A phenylalanine at the end of a β-strand is the landmark of this site on a DUF11 domain-containing protein from Corallococcus. The starting design was a 66-residue minibinder that paired a strand of its own with that one.

Target sequence: MLSPWADGNGIGDACEVSGTVDVALTVTASPSPALVGTPVVYTFGLSQAGSRAEPEVVLTADLPEEAEYVSVTSSQGQCAHFEETLVCTLGAMAPSASASVGVTLRPRVPGSFSYEARVTTSLLETSESNNEAPAEVEALCESDAQLCARLMKTCGAVSATDNCGVARSVASCGTCSTGQSCNSSNVCE

Starting binder: QSYEERFEELLKELKKLGKAEVKRVSFTSNGKTETVPAIIYEDKKKKKKLFGIGPMSRYPILRPLQ

Here is the predicted structure of the unmutated complex.
Amino acid sequence: MLSPWADGNGIGDACEVSGTVDVALTVTASPSPALVGTPVVYTFGLSQAGSRAEPEVVLTADLPEEAEYVSVTSSQGQCAHFEETLVCTLGAMAPSASASVGVTLRPRVPGSFSYEARVTTSLLETSESNNEAPAEVEALCESDAQLCARLMKTCGAVSATDNCGVARSVASCGTCSTGQSCNSSNVCE
Amino acid sequence: QSYEERFEELLKELKKLGKAEVKRVSFTSNGKTETVPAIIYEDKKKKKKLFGIGPMSRYPILRPLQ
Repeated sequence: MLSPWADGNGIGDACEVSGTVDVALTVTASPSPALVGTPVVYTFGLSQAGSRAEPEVVLTADLPEEAEYVSVTSSQGQCAHFEETLVCTLGAMAPSASASVGVTLRPRVPGSFSYEARVTTSLLETSESNNEAPAEVEALCESDAQLCARLMKTCGAVSATDNCGVARSVASCGTCSTGQSCNSSNVCE
Repeated sequence: QSYEERFEELLKELKKLGKAEVKRVSFTSNGKTETVPAIIYEDKKKKKKLFGIGPMSRYPILRPLQ
């Protein structure tokens, strides 16, 4: 017996299927750097460079505690999230196919943090060096100009708490055009 | 075999291998997000988390993390 499936269902012997699987993973972030308290989207790109279809592609990410998980999108399949773990089961990827997963995070604190996503497949890959992607989270406190813009202040000195919870004294949020004066709400009128 | 029977069998088998608990998780499919029961598994070396979600016809695929 070569295969139980050769008995007339039209499916070849799965144990003898040849070819290669090689799912590569890339990541980009937008915006980078991000402001603390604002969303950033990490887009993971998957591409299948092998010669045979992979029936079960899985993306796993260990998300950073320094950022809040907001949401996920995927071009195919489904995702589940719990605490710092994200798992996306993307299903099949044929030769030359691509897929994407967008992960939205919101940084809680300023600084540089990293996390890692990894692809796994049900069939053996020819190369594992390209199936991991380290993702960088770069988050900033706002500049004086960004603080002024967020508070809708266009002139004069402003004291306020920034997006990182730091008390700030901004010498000037700007100057008014000829014929206008900076009012007590720091807006030109 | 019913969805509930298959879920219970999976939970029982995972408890033999390590720590397994049922938790509610965020599940996103086709642009829709819902909270569903899933099995959170941690092997005895505490290096991996494993998700098991119900019958293959609805939530088939959250497979063990390696």

All structures and binding changes described here were computed, not measured.

The binder's Lys23, Val25 and Ile40 gathered around that phenylalanine, Phe82. Its first strand made backbone hydrogen bonds from Ser26 to target His81 and from Thr28 to target Cys79, while Arg63, on its second helix, formed a salt bridge with target Glu56. Each variant was made from, and compared with, the best design so far.

## F51M+L65F

F51M+L65F left predicted binding about unchanged. Phe51, on the third strand, had made no consistent contact, whereas methionine reached target Ala80, Thr85 and Val87. Position 65 meanwhile lost target Thr60, and the binder settled differently. Gain and loss may have cancelled, and the starting design was retained.

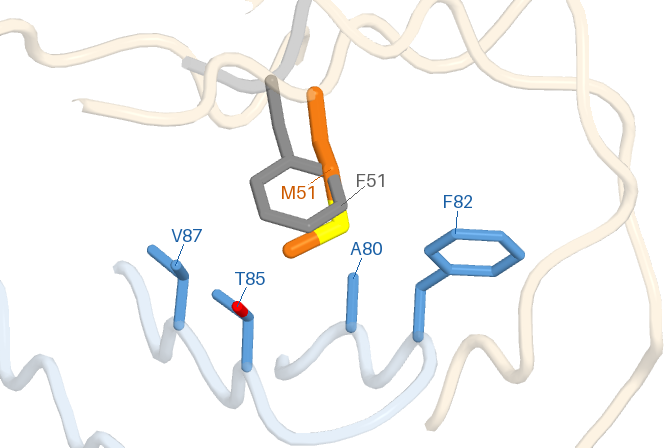
F51M near target Ala80, Phe82, Thr85 and Val87, with the old side chain gray, the new one orange and the target's residues blue. In every panel, a dashed line is a polar contact in that particular model; a bond that most other predictions lack is treated as absent in the text.

## S29A+I40R

S29A+I40R gave a large predicted loss. Ser29 had only grazed target Gly77 and Gln78, but Ile40, on the second strand, had rested against target Phe82. The variant could not be placed reliably, so its contacts are unknown; a charged arginine may suit that hydrophobic spot poorly.

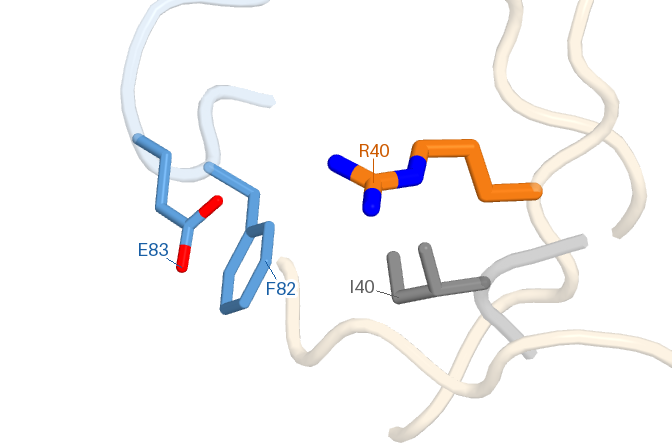
I40R, overlaid on the earlier pose, near target Phe82 and Glu83.

## I40F+Y59K

I40F+Y59K was computed to be strongly unfavorable, with no dependable binding arrangement. Tyr59, in a binder loop, had no lasting contact to lose. That casts some suspicion on position 40, where hydrophobicity alone may not be enough beside target Phe82.

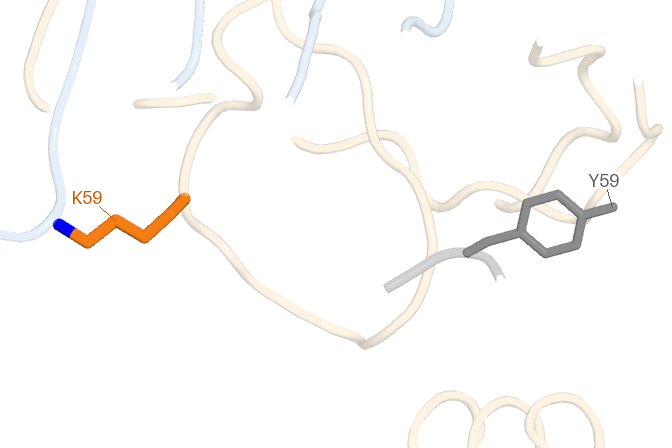
Y59K, overlaid on the earlier pose, with no target residue close enough to draw.

## K23Y+R24F

K23Y+R24F was predicted to bind far more weakly. Lys23 had lain against target Phe82, and Arg24 had brushed it. Aromatic rings might seem natural partners for a phenylalanine, but this pair produced no credible complex.

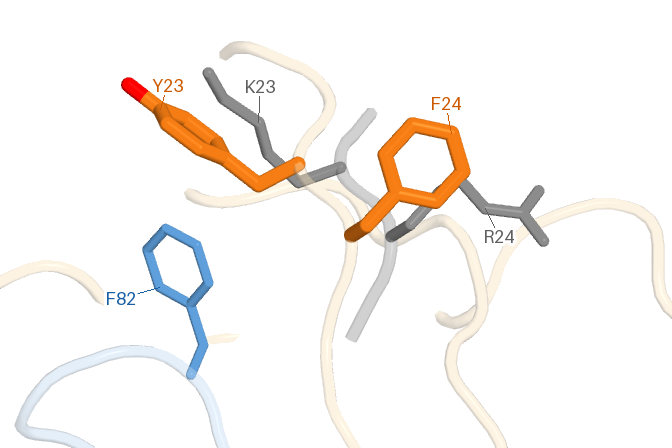
K23Y+R24F beside target Phe82.

## F27L+L62A

F27L+L62A brought a predicted gain and became the best design so far. On the first strand, Leu27 kept the phenylalanine's contact with target Gln78 and added Ala80, while Ala62 gave up the helix's contact with target Val87.

The binder's third strand also engaged: Leu50 met target Ala80, and Lys47 formed a salt bridge with target Asp62, though close to the like-charged Arg118. Smaller side chains may have let the sheet sit closer, but neither mutation was tried alone.

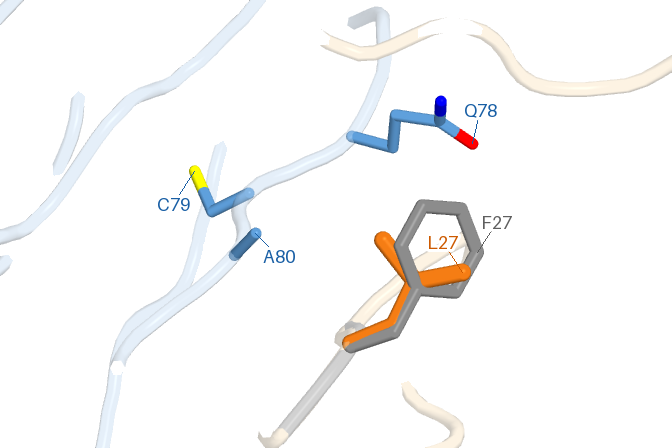
F27L beside target Gln78, Cys79 and Ala80.

## V25Y+Y59Q

V25Y+Y59Q caused a large predicted loss and left the binder's position uncertain. Val25 had touched target Phe82, whereas Tyr59 only skimmed target Gln78. A tyrosine may be too bulky to replace the compact valine.

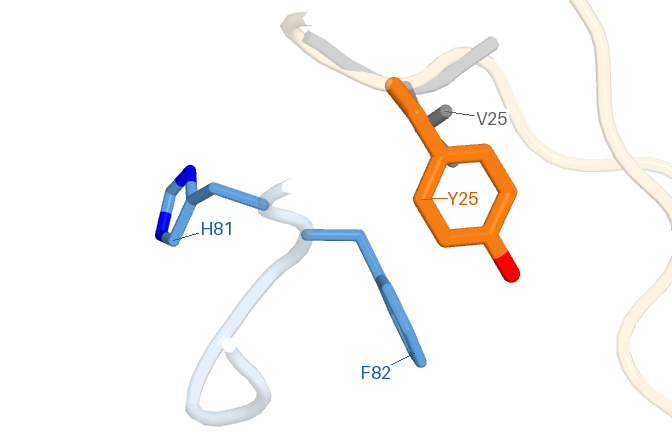
V25Y beside target His81 and Phe82.

## L27A+I40A

Binding was predicted to be much weaker with L27A+I40A, and no reliable complex emerged. Leu27 had covered target Gln78 and Ala80, and Ile40 had met Phe82. Two methyl groups probably left too little hydrophobic surface to fill those spaces.

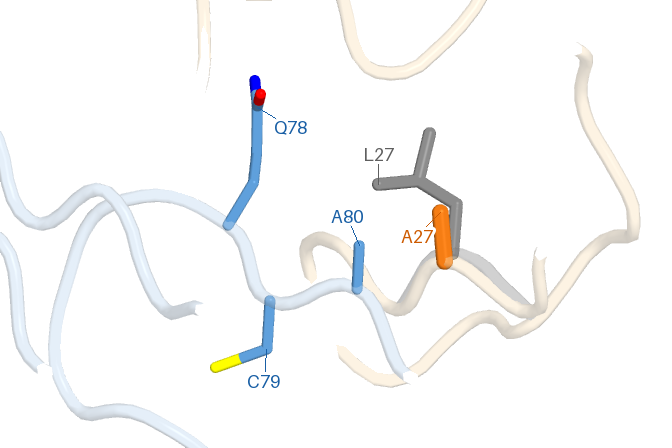
L27A beside target Gln78, Cys79 and Ala80.

## S26E+Y59K

S26E+Y59K was computed to be unfavorable. Glu26 preserved the backbone hydrogen bond to target His81, but Lys59 lost the tyrosine's faint touch on target Gln78. The binder moved, its Leu50 trading target Thr85 for Val87. These modest changes offer no clear explanation.

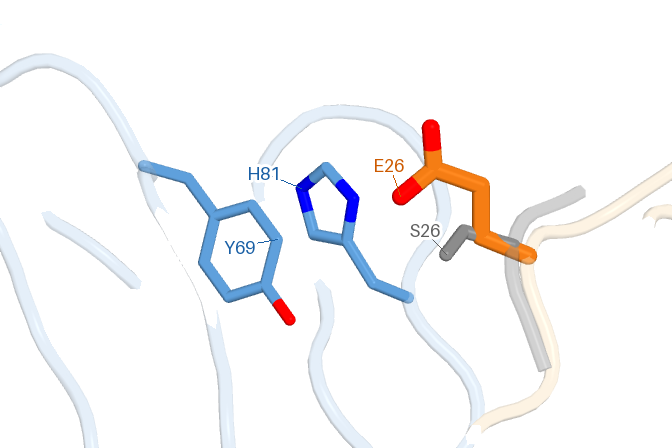
S26E near target Tyr69 and His81.

## G52P+P64L

G52P+P64L produced a large predicted gain and took over as the best design so far. Pro52, on the third strand, touched target Ala80, which glycine had not. Position 64 stayed off the target before and after.

Binder Leu50 extended to target His81 and Phe82, and Ser29 settled against Gln78. Binder Lys47 escaped the repulsion of target Arg118, although Lys48 lost a salt bridge with target Glu83. Proline may have stiffened the strand, or removing one may have relaxed the helix; their contributions cannot be separated.

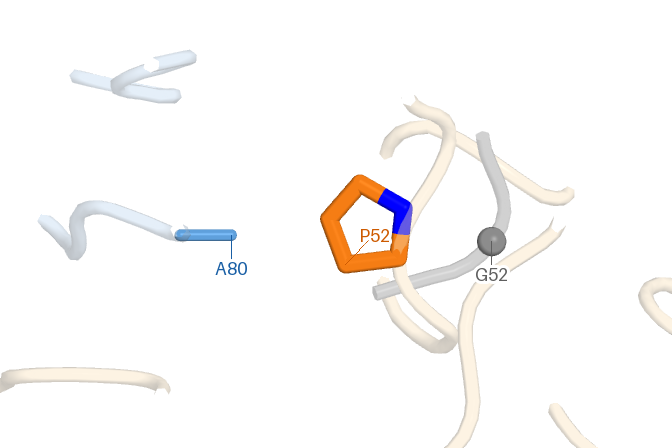
G52P beside target Ala80, with the earlier binder overlaid on the new pose.

## S26G+R63H

For S26G+R63H, the predicted loss was large. Gly26 still bonded to the backbone of target His81. Arg63, however, had been salt-bridged to target Glu56, hydrogen-bonded to the backbones of Glu56 and Thr120, and nestled against Thr121 and Ser122. Histidine, shorter and mostly neutral, kept none of this, a likely cause. Binder Met56 also left target Val87 and Thr89.

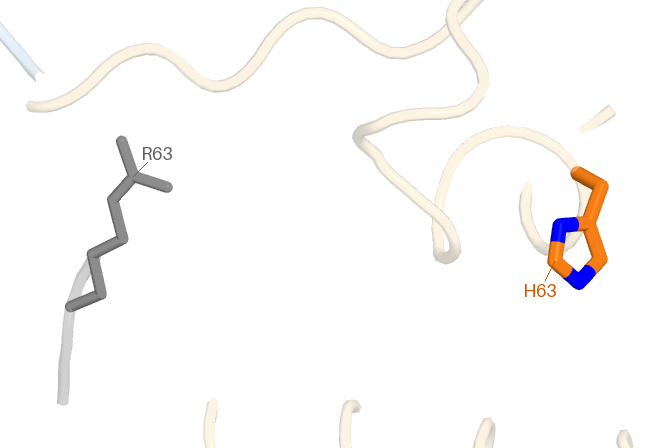
R63H, with the earlier binder overlaid on the new pose and no target residue close enough to draw.

## S26D+Y59D

S26D+Y59D was predicted to bind more weakly. The backbone bond to target His81 survived, but Asp59 abandoned target Glu56 and Val58, where the tyrosine ring now lay. An acid may be unwelcome near that glutamate. Binder Met56 again lost its contacts, and new hydrogen bonds from binder Ser57, Arg63 and Gln66 did not compensate.

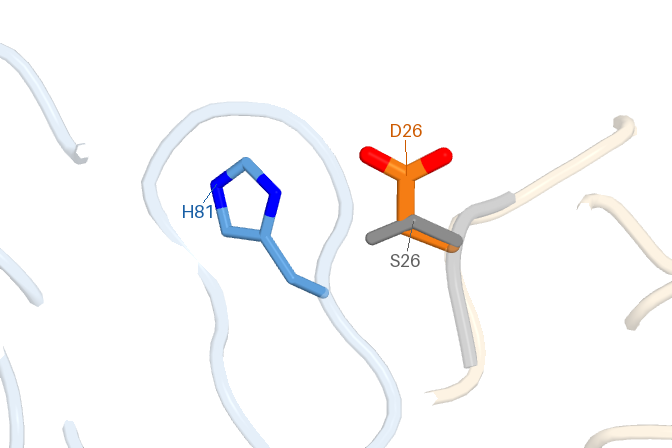
S26D beside target His81.

## Y59R+R63A

Y59R+R63A proved strongly unfavorable in the prediction. Arg59 reached target Glu56 and Ser122 but not Val58, while Ala63 forfeited the entire arginine network. Binder Ser57 and Arg58 gained hydrogen bonds to target Glu56, but binder Met56 came away. An arginine at 59 apparently could not stand in for the one at 63.

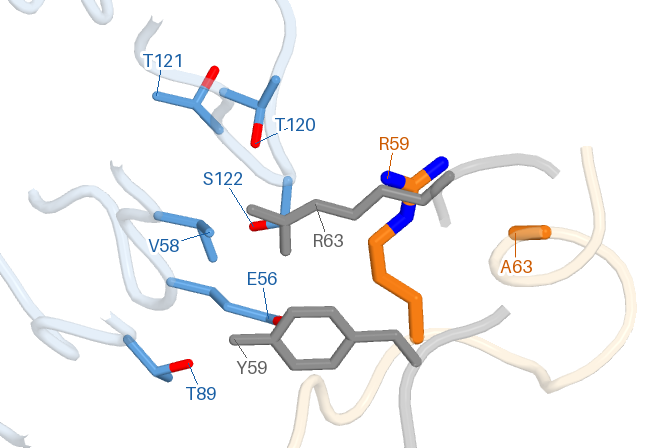
Y59R+R63A near target Glu56, Val58, Thr120 and Ser122.

## K47R+Y59K

A large predicted loss followed K47R+Y59K. Although still positive, Arg47 lost the salt bridge to target Asp62 and merely brushed Thr120. Lys59 exchanged target Glu56 and Val58 for a glancing contact with Thr89. The binder was displaced, and its Ser29, Leu50 and Pro52 each lost a contact, suggesting that charge alone did not preserve the fit.

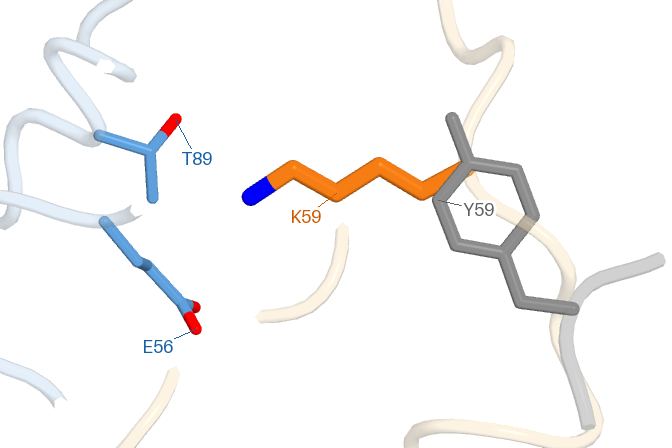
Y59K near target Glu56 and Thr89, with the earlier binder overlaid on the new pose.

## K23D+L50W

K23D+L50W was predicted to bind far more weakly and yielded no trustworthy complex. Leu50 had sat among target Ala80, His81, Phe82, Thr85 and Val87, a space tryptophan could easily overfill. Aspartate also lacks the long aliphatic stem that Lys23 probably offered target Phe82.

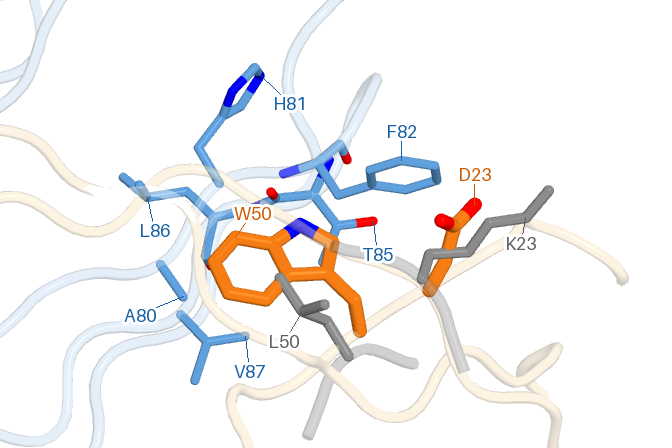
L50W+K23D, overlaid on the earlier pose, near target Ala80, His81, Phe82, Thr85 and Val87.

## R24V+P55A

R24V+P55A was computed to be highly unfavorable, leaving the binding arrangement unresolved. Arg24 had only grazed target Phe82, and Pro55 target Gln78 and Thr89. Such light contacts do not explain the result, though the proline may have shaped its loop.

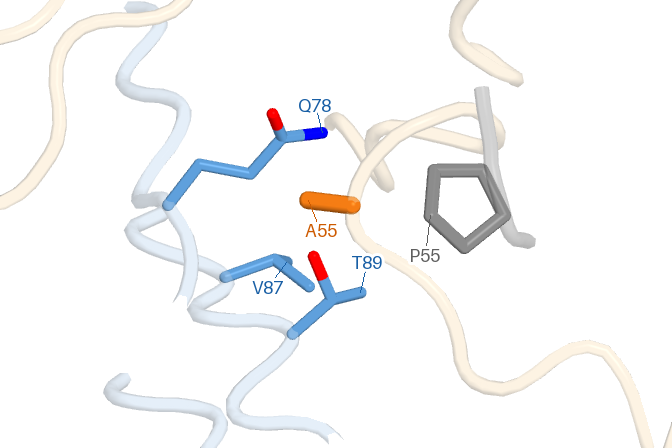
P55A, overlaid on the earlier pose, near target Gln78, Val87 and Thr89.

## S29W+Y59F

S29W+Y59F led to a large predicted loss, and the binder found no convincing position. Ser29 had fitted against target Gln78, and Tyr59 against Glu56 and Val58. Tryptophan's bulk is the more obvious suspect, but the missing tyrosine hydroxyl could also matter.

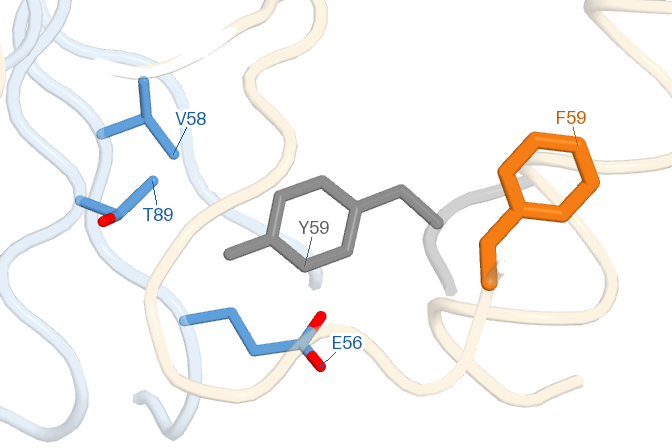
Y59F, overlaid on the earlier pose, near target Glu56, Val58 and Thr89.

## I40M+Q66S

With I40M+Q66S, predicted binding fell sharply. Met40 still touched target Phe82, and Ser66 lost only faint contacts with target Arg118 and Thr120. Yet binder Met56 left target Val87, and Arg63 lost its hydrogen bonds to the target's backbone. Either mutation may have disturbed the seating indirectly.

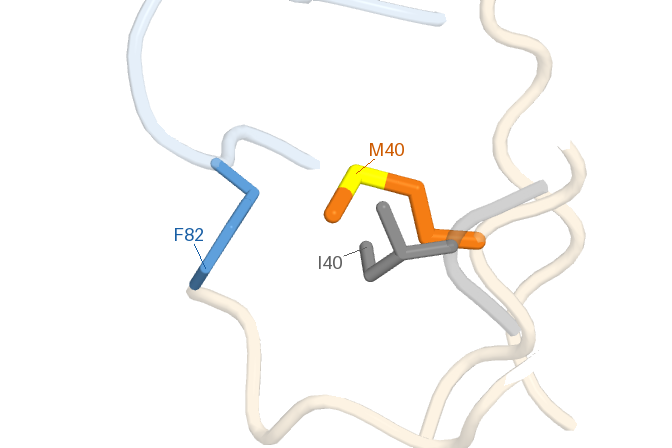
I40M beside target Phe82.

## S26A+I40Y

S26A+I40Y gave a predicted loss. Ala26 kept the backbone bond to target His81, and Tyr40 both touched target Phe82 and added a hydrogen bond to Glu83. However, binder Leu50 lost target Val87, and Arg63 its bond to the backbone of target Thr120. The ring could evidently be accommodated, perhaps at a cost to the fit elsewhere.

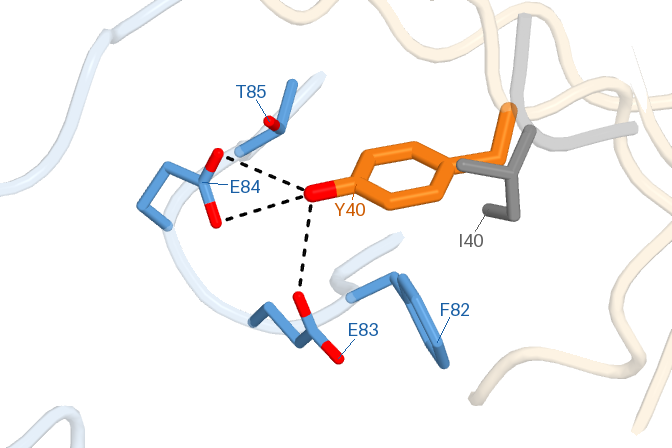
I40Y near target Phe82, Glu83, Glu84 and Thr85.

## What this target wants

The best design overall carried F27L+L62A+G52P+P64L. It had a confidently modelled interface and was predicted to bind far more tightly than the starting design.

Final binder: QSYEERFEELLKELKKLGKAEVKRVSLTSNGKTETVPAIIYEDKKKKKKLFPIGPMSRYPIARLLQ

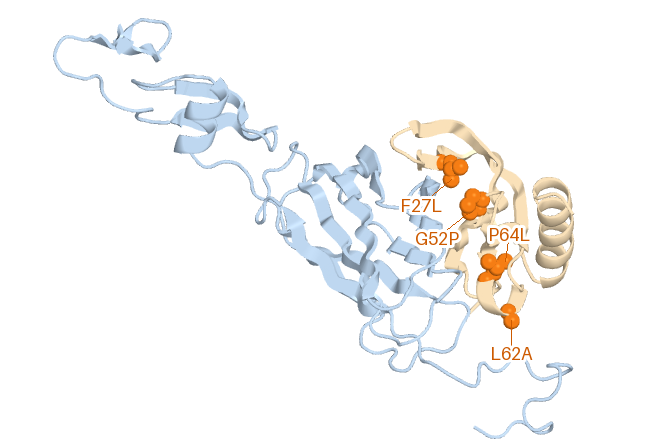
The final complex, with the target pale blue, the binder pale orange and the side chains that differ from the start as orange spheres.

The predictions favor a binder strand paired through positions 26 and 28 with the backbone of target His81 and Cys79, backed by moderately sized aliphatic side chains. Binder Val25, Ile40 and the stem of Lys23 surround target Phe82. Leu27 and Pro52 meet target Ala80, Leu50 spans the patch from there to Val87, and Met56 covers target Val87 and Thr89.

At the edges, they favor binder Arg63 for its charge and hydrogen bonds around target Glu56 and Thr120, Tyr59 against target Glu56 and Val58, and Lys47 opposite target Asp62. Serine remained preferred at 26, although its backbone bond survived every substitution.

They argue against bulky rings at binder positions 23, 25, 29 and 50, against trimming 27 and 40 to alanine, and against replacing Ile40 or Arg63. Because mutations came in pairs, each single-position preference remains an inference.